The starting design was a nanobody with no settled way of sitting on its target, an archaeal (Euryarchaeota) molybdopterin synthase sulfur carrier subunit: the prediction could not place it with confidence. Nothing here was measured, and every structure and effect came from a computational model.

Target sequence: MVKVKLFANFREIAGVREVEIDARDVYELLNKLVVEFPKMRELVFEGDRVREYVNIMVNEDLVRGNKDLSPSDVVAIFPPVSGGK

Starting nanobody: QVQLVESGGGLVQAGGSLRLSCAASGRTFSINSMAWFRQAPGKEREFVAAVRGYTLKVYADSVKGRFTISRDNAKNTVFLQMNSLKPEDTAVYYCAAALRRIFLLDPEEYDYWGQGTQVTVSS

This is the structural model for those sequences.
């Protein structure tokens, strides 16, 4: 399972700072996450697309688009930074 | 019908470890989720950890990094490995199960409960 660290409003919605999810890539992980925490859906997705301004890190590297995951990976999810696009 | 029996509780010194087991019997193939809750005297029942199938594990912030929930391949037994125990972990630990997809952190959503096992952590 992949470790998922939740920050800010994601953590507030989940009620926990971390979950472990079995997912092969980032998009599968995000879909499973919003199924578990439905209130996150509007923060992560616009329709069927991942919002461009949600920040996702894999092992401390910022990731754009989909990326394959290994069980040893750590994913962090957090809201837009101030002053970003 | 599902029956749950906890075991593995006891007295341990702070910094020590315990492993709790929850054996499920009955219609165990229908179990969607299993969880551990705990209740200290004078407090409300508190979420500790949960597992949904083999796809999701959730931990309370107070136990993250110290406790590990696991499930065997047959989904008949769930374990709680408790390391680096603190006096604040002293409580009766309850195993719970749900046959349907539920919100894992809410004790009122679980339909099946064990009798509980006492964990006492001395300083």
């Amino acid at each position: 399972m992949v470790k998922v660290k939740l920050f800010a409003n994601f953590r507030e919605i989940a009620g926990v700072r971390e979950v472990e999810i079995d997912a092969r890539d980032v998009y599968e992980l995000l879909n499973k996450l919003v199924v578990e925490f439905p209130k996150m859906r509007e923060l992560v997705f616009e329709g069927d697309r991942v919002r461009e301004y949600v920040n996702i890190m894999v092992n401390e590297d910022l990731v754009r688009g989909n990326k394959d995951l290994s069980p040893s990976d750590v994913v962090a999810i957090f809201p837009p930074v101030s002053g970003g696009k | 019908q599902v029956q749950l029996v906890e075991s593995g509780g006891g007295l341990v010194q702070a910094g020590g470890s315990l492993r709790l087991s929850c054996a499920a019997s009955g219609r165990t193939f229908s179990i969607n989720s299993m969880a551990w809750f705990r209740q200290a005297p004078g407090k409300e029942r508190e979420f500790v950890a949960a597992v949904r199938g083999y796809t999701l594990k959730v931990y309370a912030d107070s136990v993250k990094g110290r406790f590990t929930i696991s499930r065997d391949n047959a989904k008949n037994t769930v374990f709680l490995q408790m390391n680096s125990l603190k006096p604040e972990d002293t409580a009766v630990y309850y195993c719970a199960a749900a046959l349907r997809r539920i919100f894992l952190l809410d004790p009122e959503e679980y339909d099946y409960w064990g009798q509980g096992t006492q964990v006492t952590v001395s300083s």

Residues were numbered sequentially along each chain, not by an antibody scheme. Replacements were always in the binder, and each mutant was built on and compared with the incumbent, the best design up to that point.

As a result of L56Y/Y59F, predicted affinity fell. The pair put an aromatic ring in place of one CDR2 leucine and took the hydroxyl off a nearby tyrosine. Neither parent nor mutant had a reliable pose, so no contacts could explain the difference, and the starting design stayed.

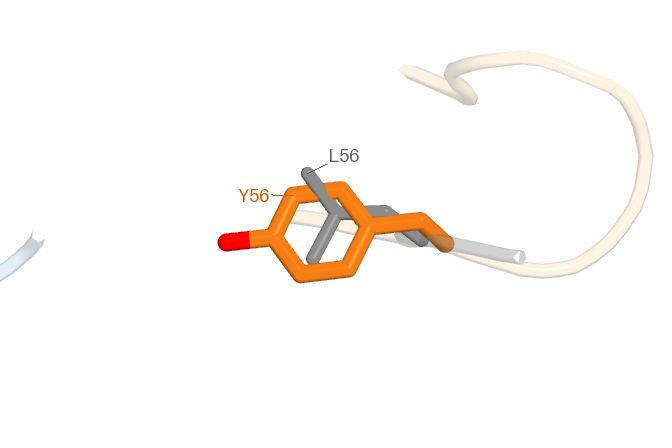
L56Y, with the old binder overlaid on the new pose, the old side chain gray and the new one orange; target residues, blue in close-ups, lie too far away to be drawn. In every panel, a dashed line is a polar contact in that particular model; the description keeps to bonds found in a majority of the models.

For R101H, in CDR3, the verdict was a predicted gain. The binder now took up a definite position, with H101 grazing the target's helical V35 and E36. A compact, mostly neutral ring may have suited that surface better than a long, flexible cation, though such light contact hardly explained the change. This mutant became the incumbent.

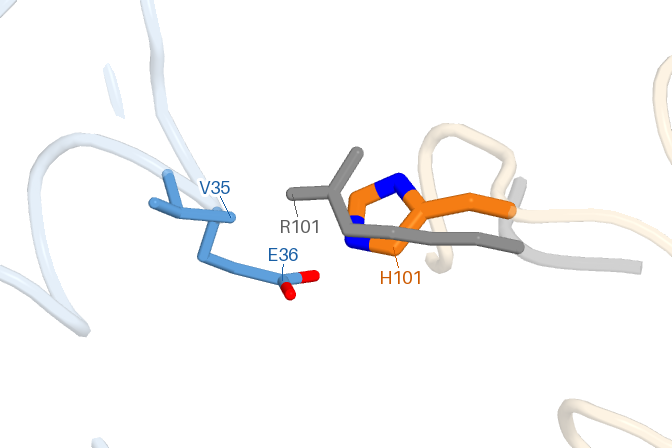
R101H beside target V35 and E36.

The predicted effect of Y59H/I102Y/L105Y was much weaker binding. In the incumbent, Y59 brushed target V16, E18 and E20, I102 brushed target E36, and L105 lay against target G15. The mutant could no longer be placed reliably. Larger rings in CDR3 may have crowded the interface, but the three replacements could not be separated.

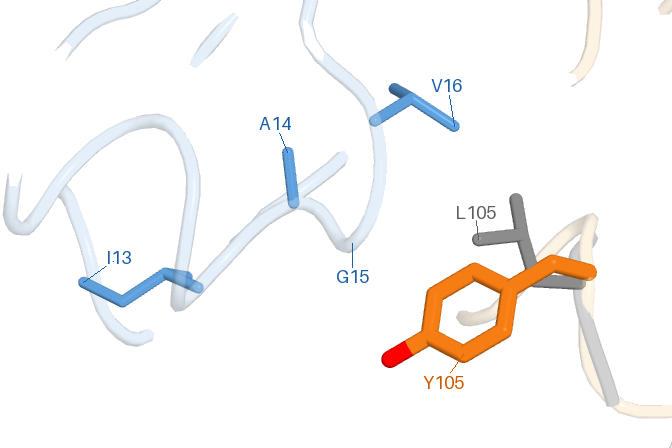
L105Y, overlaid on the earlier design's pose, with target I13, A14, G15 and V16.

When L105K was examined, predicted binding was sharply diminished. This replacement alone was enough to unsettle the pose. Because glycine has no side chain, target G15 offered a patch of exposed backbone for the leucine to rest on, and a charged lysine was presumably a poor substitute there.

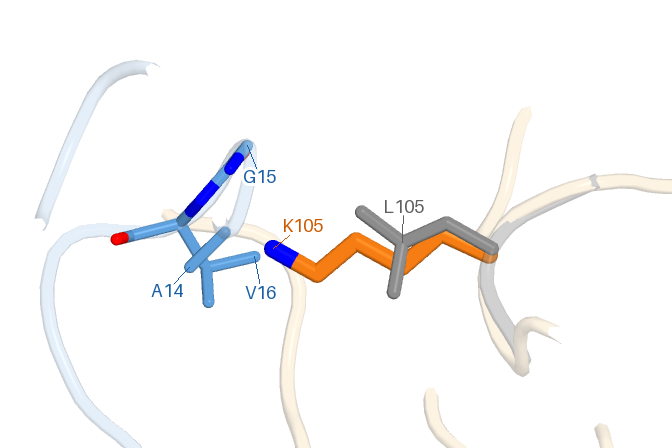
L105K, overlaid on the earlier design's pose, with target A14, G15 and V16.

The I102L/L105Y mutant was predicted to engage the target far less strongly than the incumbent did. Again no dependable pose remained. The change at 102 only moved a branch point in a residue that scarcely reached target E36, so suspicion fell on the tyrosine facing target G15, although it was not tested alone.

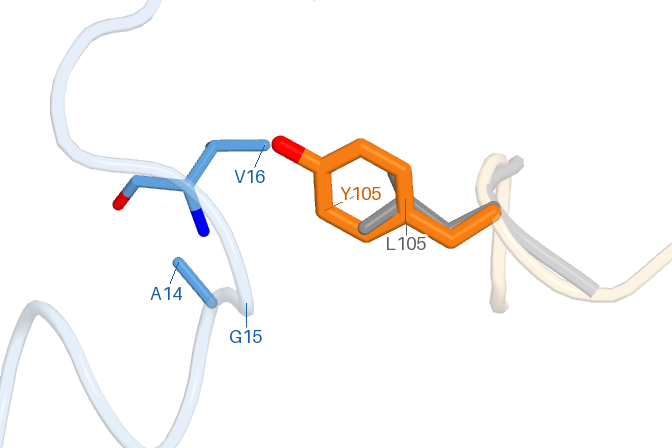
L105Y, overlaid on the earlier design's pose, near target A14, G15 and V16.

With R52L/T55D, modelled engagement faded a great deal. In the incumbent's CDR2, R52 formed a salt bridge with target E36, and T55 made a backbone-to-backbone hydrogen bond with target D22. The mutant, whose placement was uncertain, had lost a positive charge and gained a negative one opposite these acidic residues. Either could have hurt.

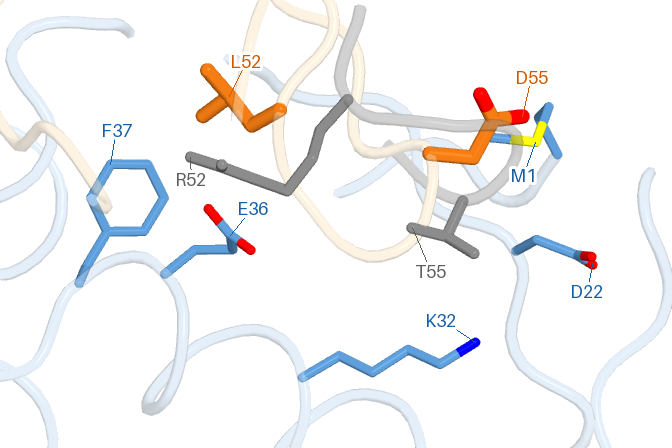
R52L and T55D with target M1, D22, K32, E36 and F37.

As a result of R52K/L104Q/L105I, the modelled affinity dropped. The incumbent's R52 and L104 both met target E36, by salt bridge and by packing respectively, while L105 covered target G15. Keeping a positive charge at 52 and an aliphatic side chain at 105 did not preserve a convincing pose, but the glutamine might equally have been responsible.

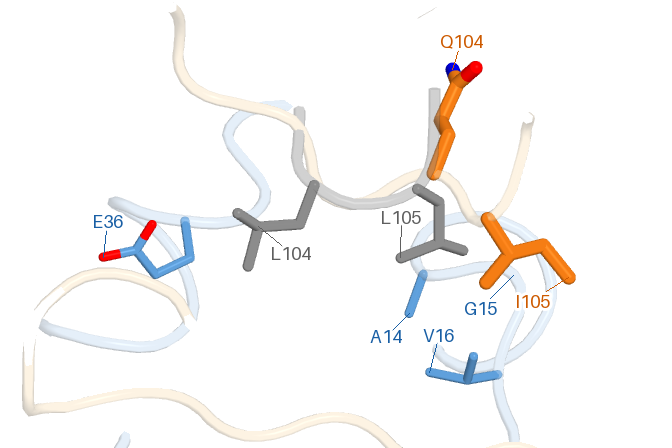
L104Q and L105I with target A14, G15, V16 and E36.

For R52N, the verdict was a large predicted loss. Asparagine is too short and lacks the charge to reproduce the salt bridge with target E36, and the model no longer settled on a pose. With the position now isolated, the arginine looked like an anchor. Its reach and its flat guanidinium, well matched to a carboxylate, probably both mattered.

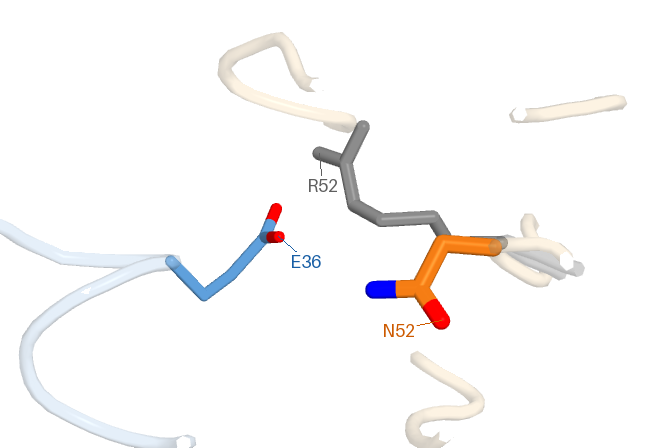
R52N beside target E36.

The predicted effect of L56I was stronger binding. The leucine had packed against target I21 and E36; isoleucine kept those neighbors and added target V19. Since the two side chains are isomers, the benefit presumably came from shape, with the branch nearer the backbone fitting the hydrophobic side of the target's strand. I56 was carried forward.

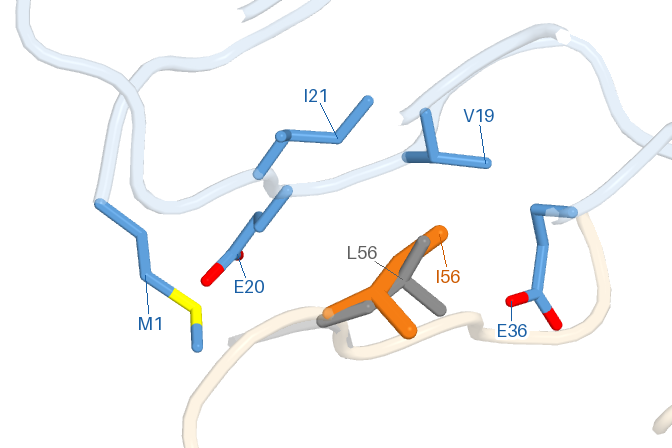
L56I with target M1, V19, E20, I21 and E36.

When V58I was examined, predicted binding was enhanced. This CDR2 valine already rested on target V16 and V19, and the isoleucine reached target F37 as well. One extra carbon apparently filled more of the same nonpolar patch while keeping the branched shape. The mutant took over as incumbent.

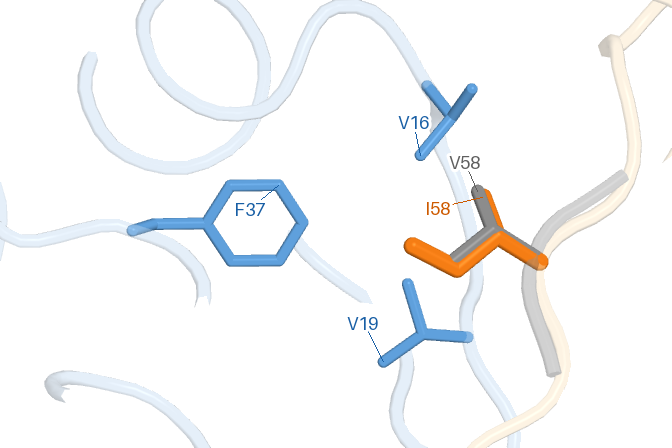
V58I among target V16, V19 and F37.

The H101R/F103N mutant was expected to engage the target less strongly than the incumbent did. Arginine turned the histidine's glancing contact with target V35 and E36 into a salt bridge with E36. However, N103 gave up the phenylalanine's packing on target F37, and binder T55 came away from target K32. Whichever replacement was responsible, a new ion pair did not ensure a better interface.

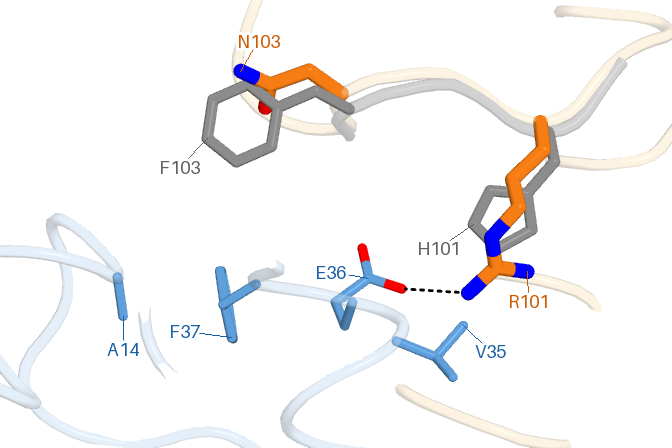
H101R and F103N with target A14, V35, E36 and F37.

With F103V, predicted engagement weakened a great deal. The ring's contact with target F37 disappeared, valine found no lasting partner, and binder T55 again lost its packing on target K32. The missing ring may have contributed, but valine could also have altered how CDR3 lay, and the contacts did not distinguish these possibilities.

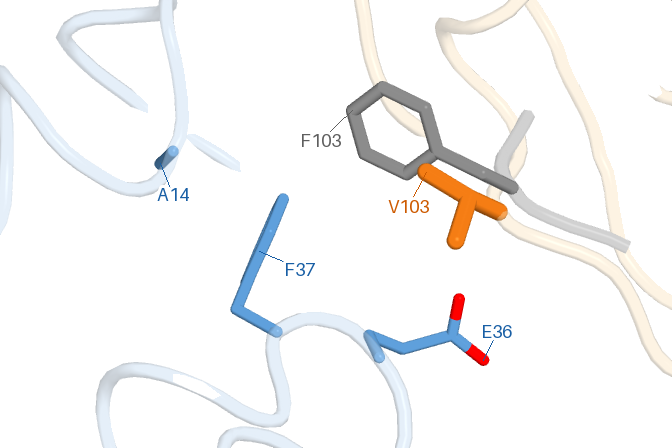
F103V with target A14, E36 and F37.

As a result of T55D, computed affinity declined. The backbone hydrogen bond to target D22 survived, packing on target K32 became a salt bridge, and binder L104 picked up contact with target E36. But the new carboxylate also sat close to that of target D22. Repulsion between them plausibly outweighed the gains, and threonine stayed.

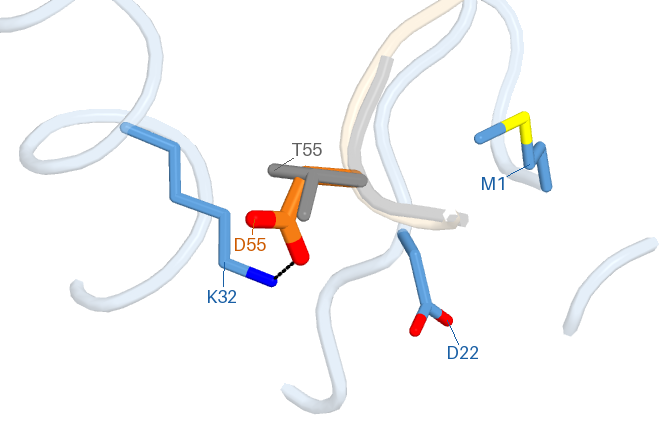
T55D with target M1, D22 and K32.

For Y54V/F103L, the verdict was a predicted loss. Valine at 54 skimmed target M1 and D22 just as tyrosine had, whereas leucine at 103 packed on target P38 instead of F37. The visible change was thus in CDR3, where another hydrophobic side chain did not copy the ring's contact, but the cost could not be assigned to it alone.

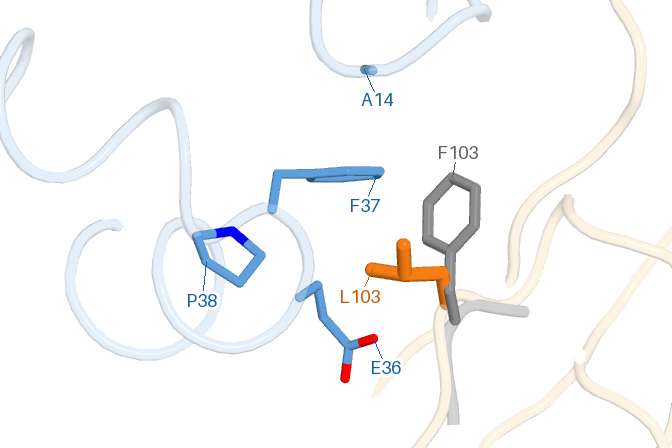
F103L with target A14, E36, F37 and P38.

The computed effect of L105Q was far weaker binding. In this incumbent the leucine only lightly touched target A14, G15 and V16. Glutamine made a hydrogen bond to the backbone of target A14, and binder L104 gained packing on target E36, while binder T55 left target K32. As with lysine, a polar group seemed ill suited here, although the penalty was larger than the leucine's slight contacts would suggest.

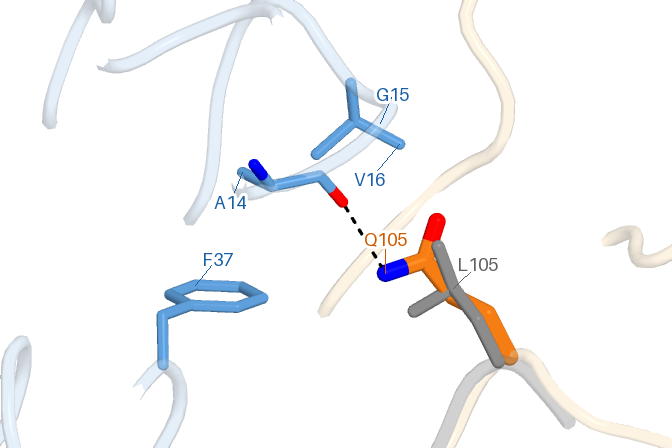
L105Q with target A14, G15, V16 and F37.

When R52H/K57Y was examined, predicted binding was greatly diminished. The incumbent's K57 lay against target M1 and shared a backbone hydrogen bond with target E20, while R52 held target E36. The mutant had no trustworthy pose. Loss of the arginine could have sufficed, judging by R52N, so the tyrosine's share remained unknown.

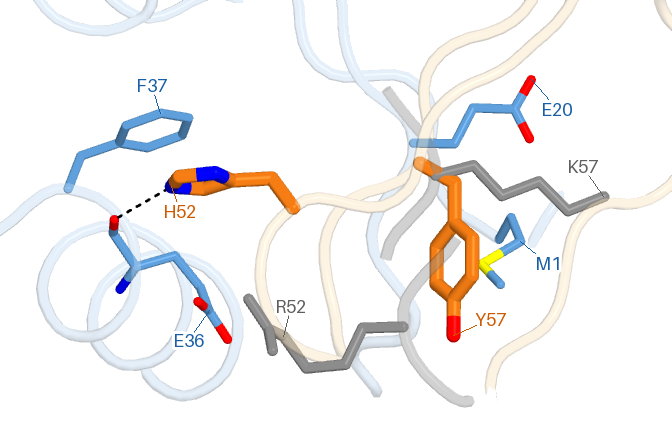
R52H and K57Y with target M1, E20, E36 and F37.

The S33A/Y54K mutant was predicted to engage the target more strongly than the incumbent did. Position 33, in CDR1, had no persistent target contact as either residue, and K54 grazed target M1 and D22 as the tyrosine had. A positive charge near the acidic D22 may have helped, but the contacts did not account for the gain. Both replacements were kept.

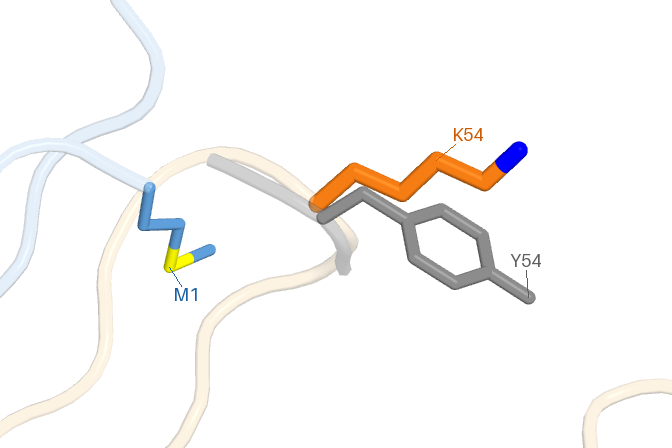
Y54K beside target M1.

With G53D/K57I/F103P, modelled engagement intensified. I57 retained the packing on target M1 and the backbone hydrogen bond with target E20, while neither D53 nor P103 touched the target consistently. The contacts of binder F103 with target F37 and binder T55 with target K32 were lost. In exchange, binder K54 made a backbone hydrogen bond to target K32, and framework D61 formed a salt bridge with target R17.

Replacing a glycine and introducing a proline both restrict a backbone, so the loops may have settled differently, though no single replacement could be credited. Evidently the ring at 103 was dispensable in this setting. All three entered the incumbent.

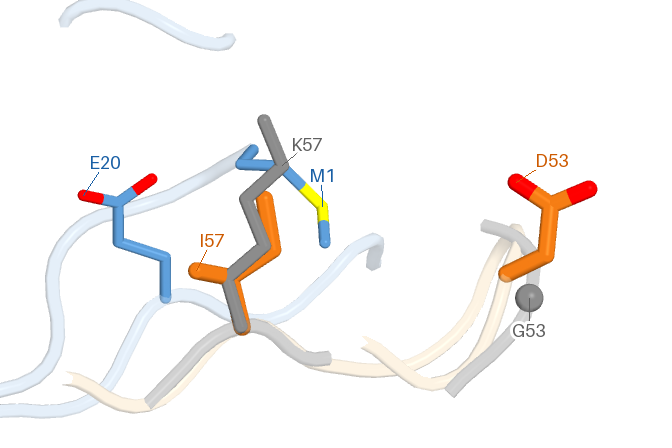
G53D and K57I with target M1 and E20.

As a result of I57F, predicted affinity fell steeply. Phenylalanine kept the local contacts with target M1 and E20, and binder L104 gained packing on target E36. Yet binder K54 lost its hydrogen bond to target K32, and binder I56 lost target V19. The bulky ring probably shifted the neighboring stretch of CDR2, a reading also compatible with the earlier mutant carrying tyrosine here. Isoleucine stayed.

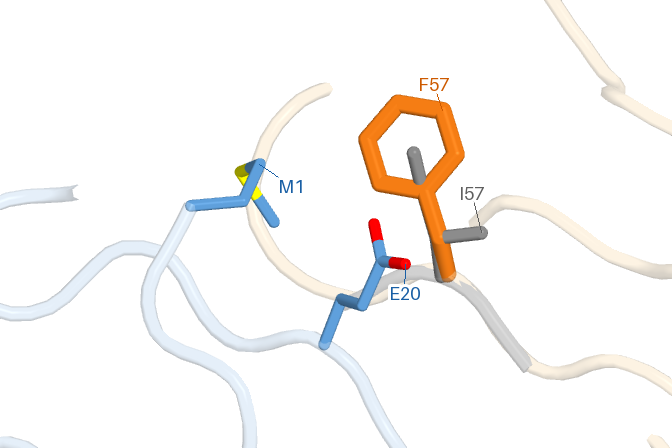
I57F beside target M1 and E20.

The best design overall was therefore the one that emerged from G53D/K57I/F103P, carrying S33A/G53D/Y54K/L56I/K57I/V58I/R101H/F103P relative to the start. It had a confidently modelled interface and was predicted to bind far better than the starting nanobody.

Final nanobody: QVQLVESGGGLVQAGGSLRLSCAASGRTFSINAMAWFRQAPGKEREFVAAVRDKTIIIYADSVKGRFTISRDNAKNTVFLQMNSLKPEDTAVYYCAAALRHIPLLDPEEYDYWGQGTQVTVSS

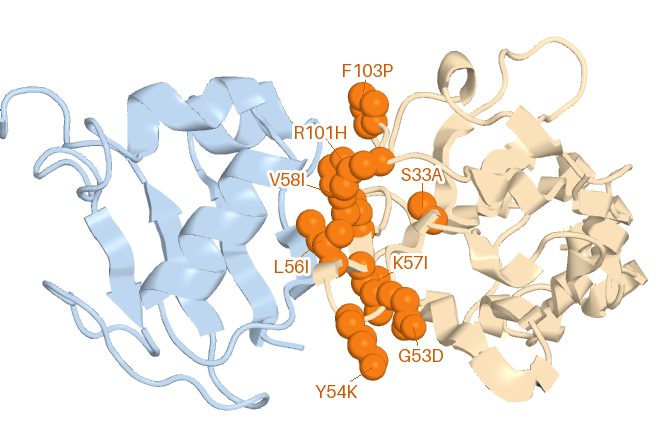
The whole final complex, with the target pale blue, the binder pale orange and side chains that differ from the start as orange spheres.

Taken together, the predictions favored a binder that laid CDR2 along the target's strand, with backbone hydrogen bonds from binder T55 to target D22 and from binder I57 to target E20. Branched aliphatic side chains suited this stretch: binder I56 on target V19, I21 and E36, I57 on target M1, and I58 on target V16, V19 and F37.

Polar contacts surrounded that core. On the target's helix, E36 took a salt bridge from binder R52 and a hydrogen bond from binder H101, which also packed on target V35, while target K32 made a backbone hydrogen bond with binder K54. The framework supplied complementary charges, D61 for target R17 and K64 for target E18 and E20, though neither was varied. Against target G15, leucine at binder position 105 was preferred to every alternative tried.

The predictions argued against replacing binder R52, or putting an acid at 55, an aromatic ring at 57 or a polar side chain at 105. Position 103 depended on context, with valine costly alone and proline accepted in combination. Above all, the model favored close shape fit along CDR2, and an added salt bridge or hydrogen bond was no advantage when it came with a like-charged neighbor or with packing lost elsewhere.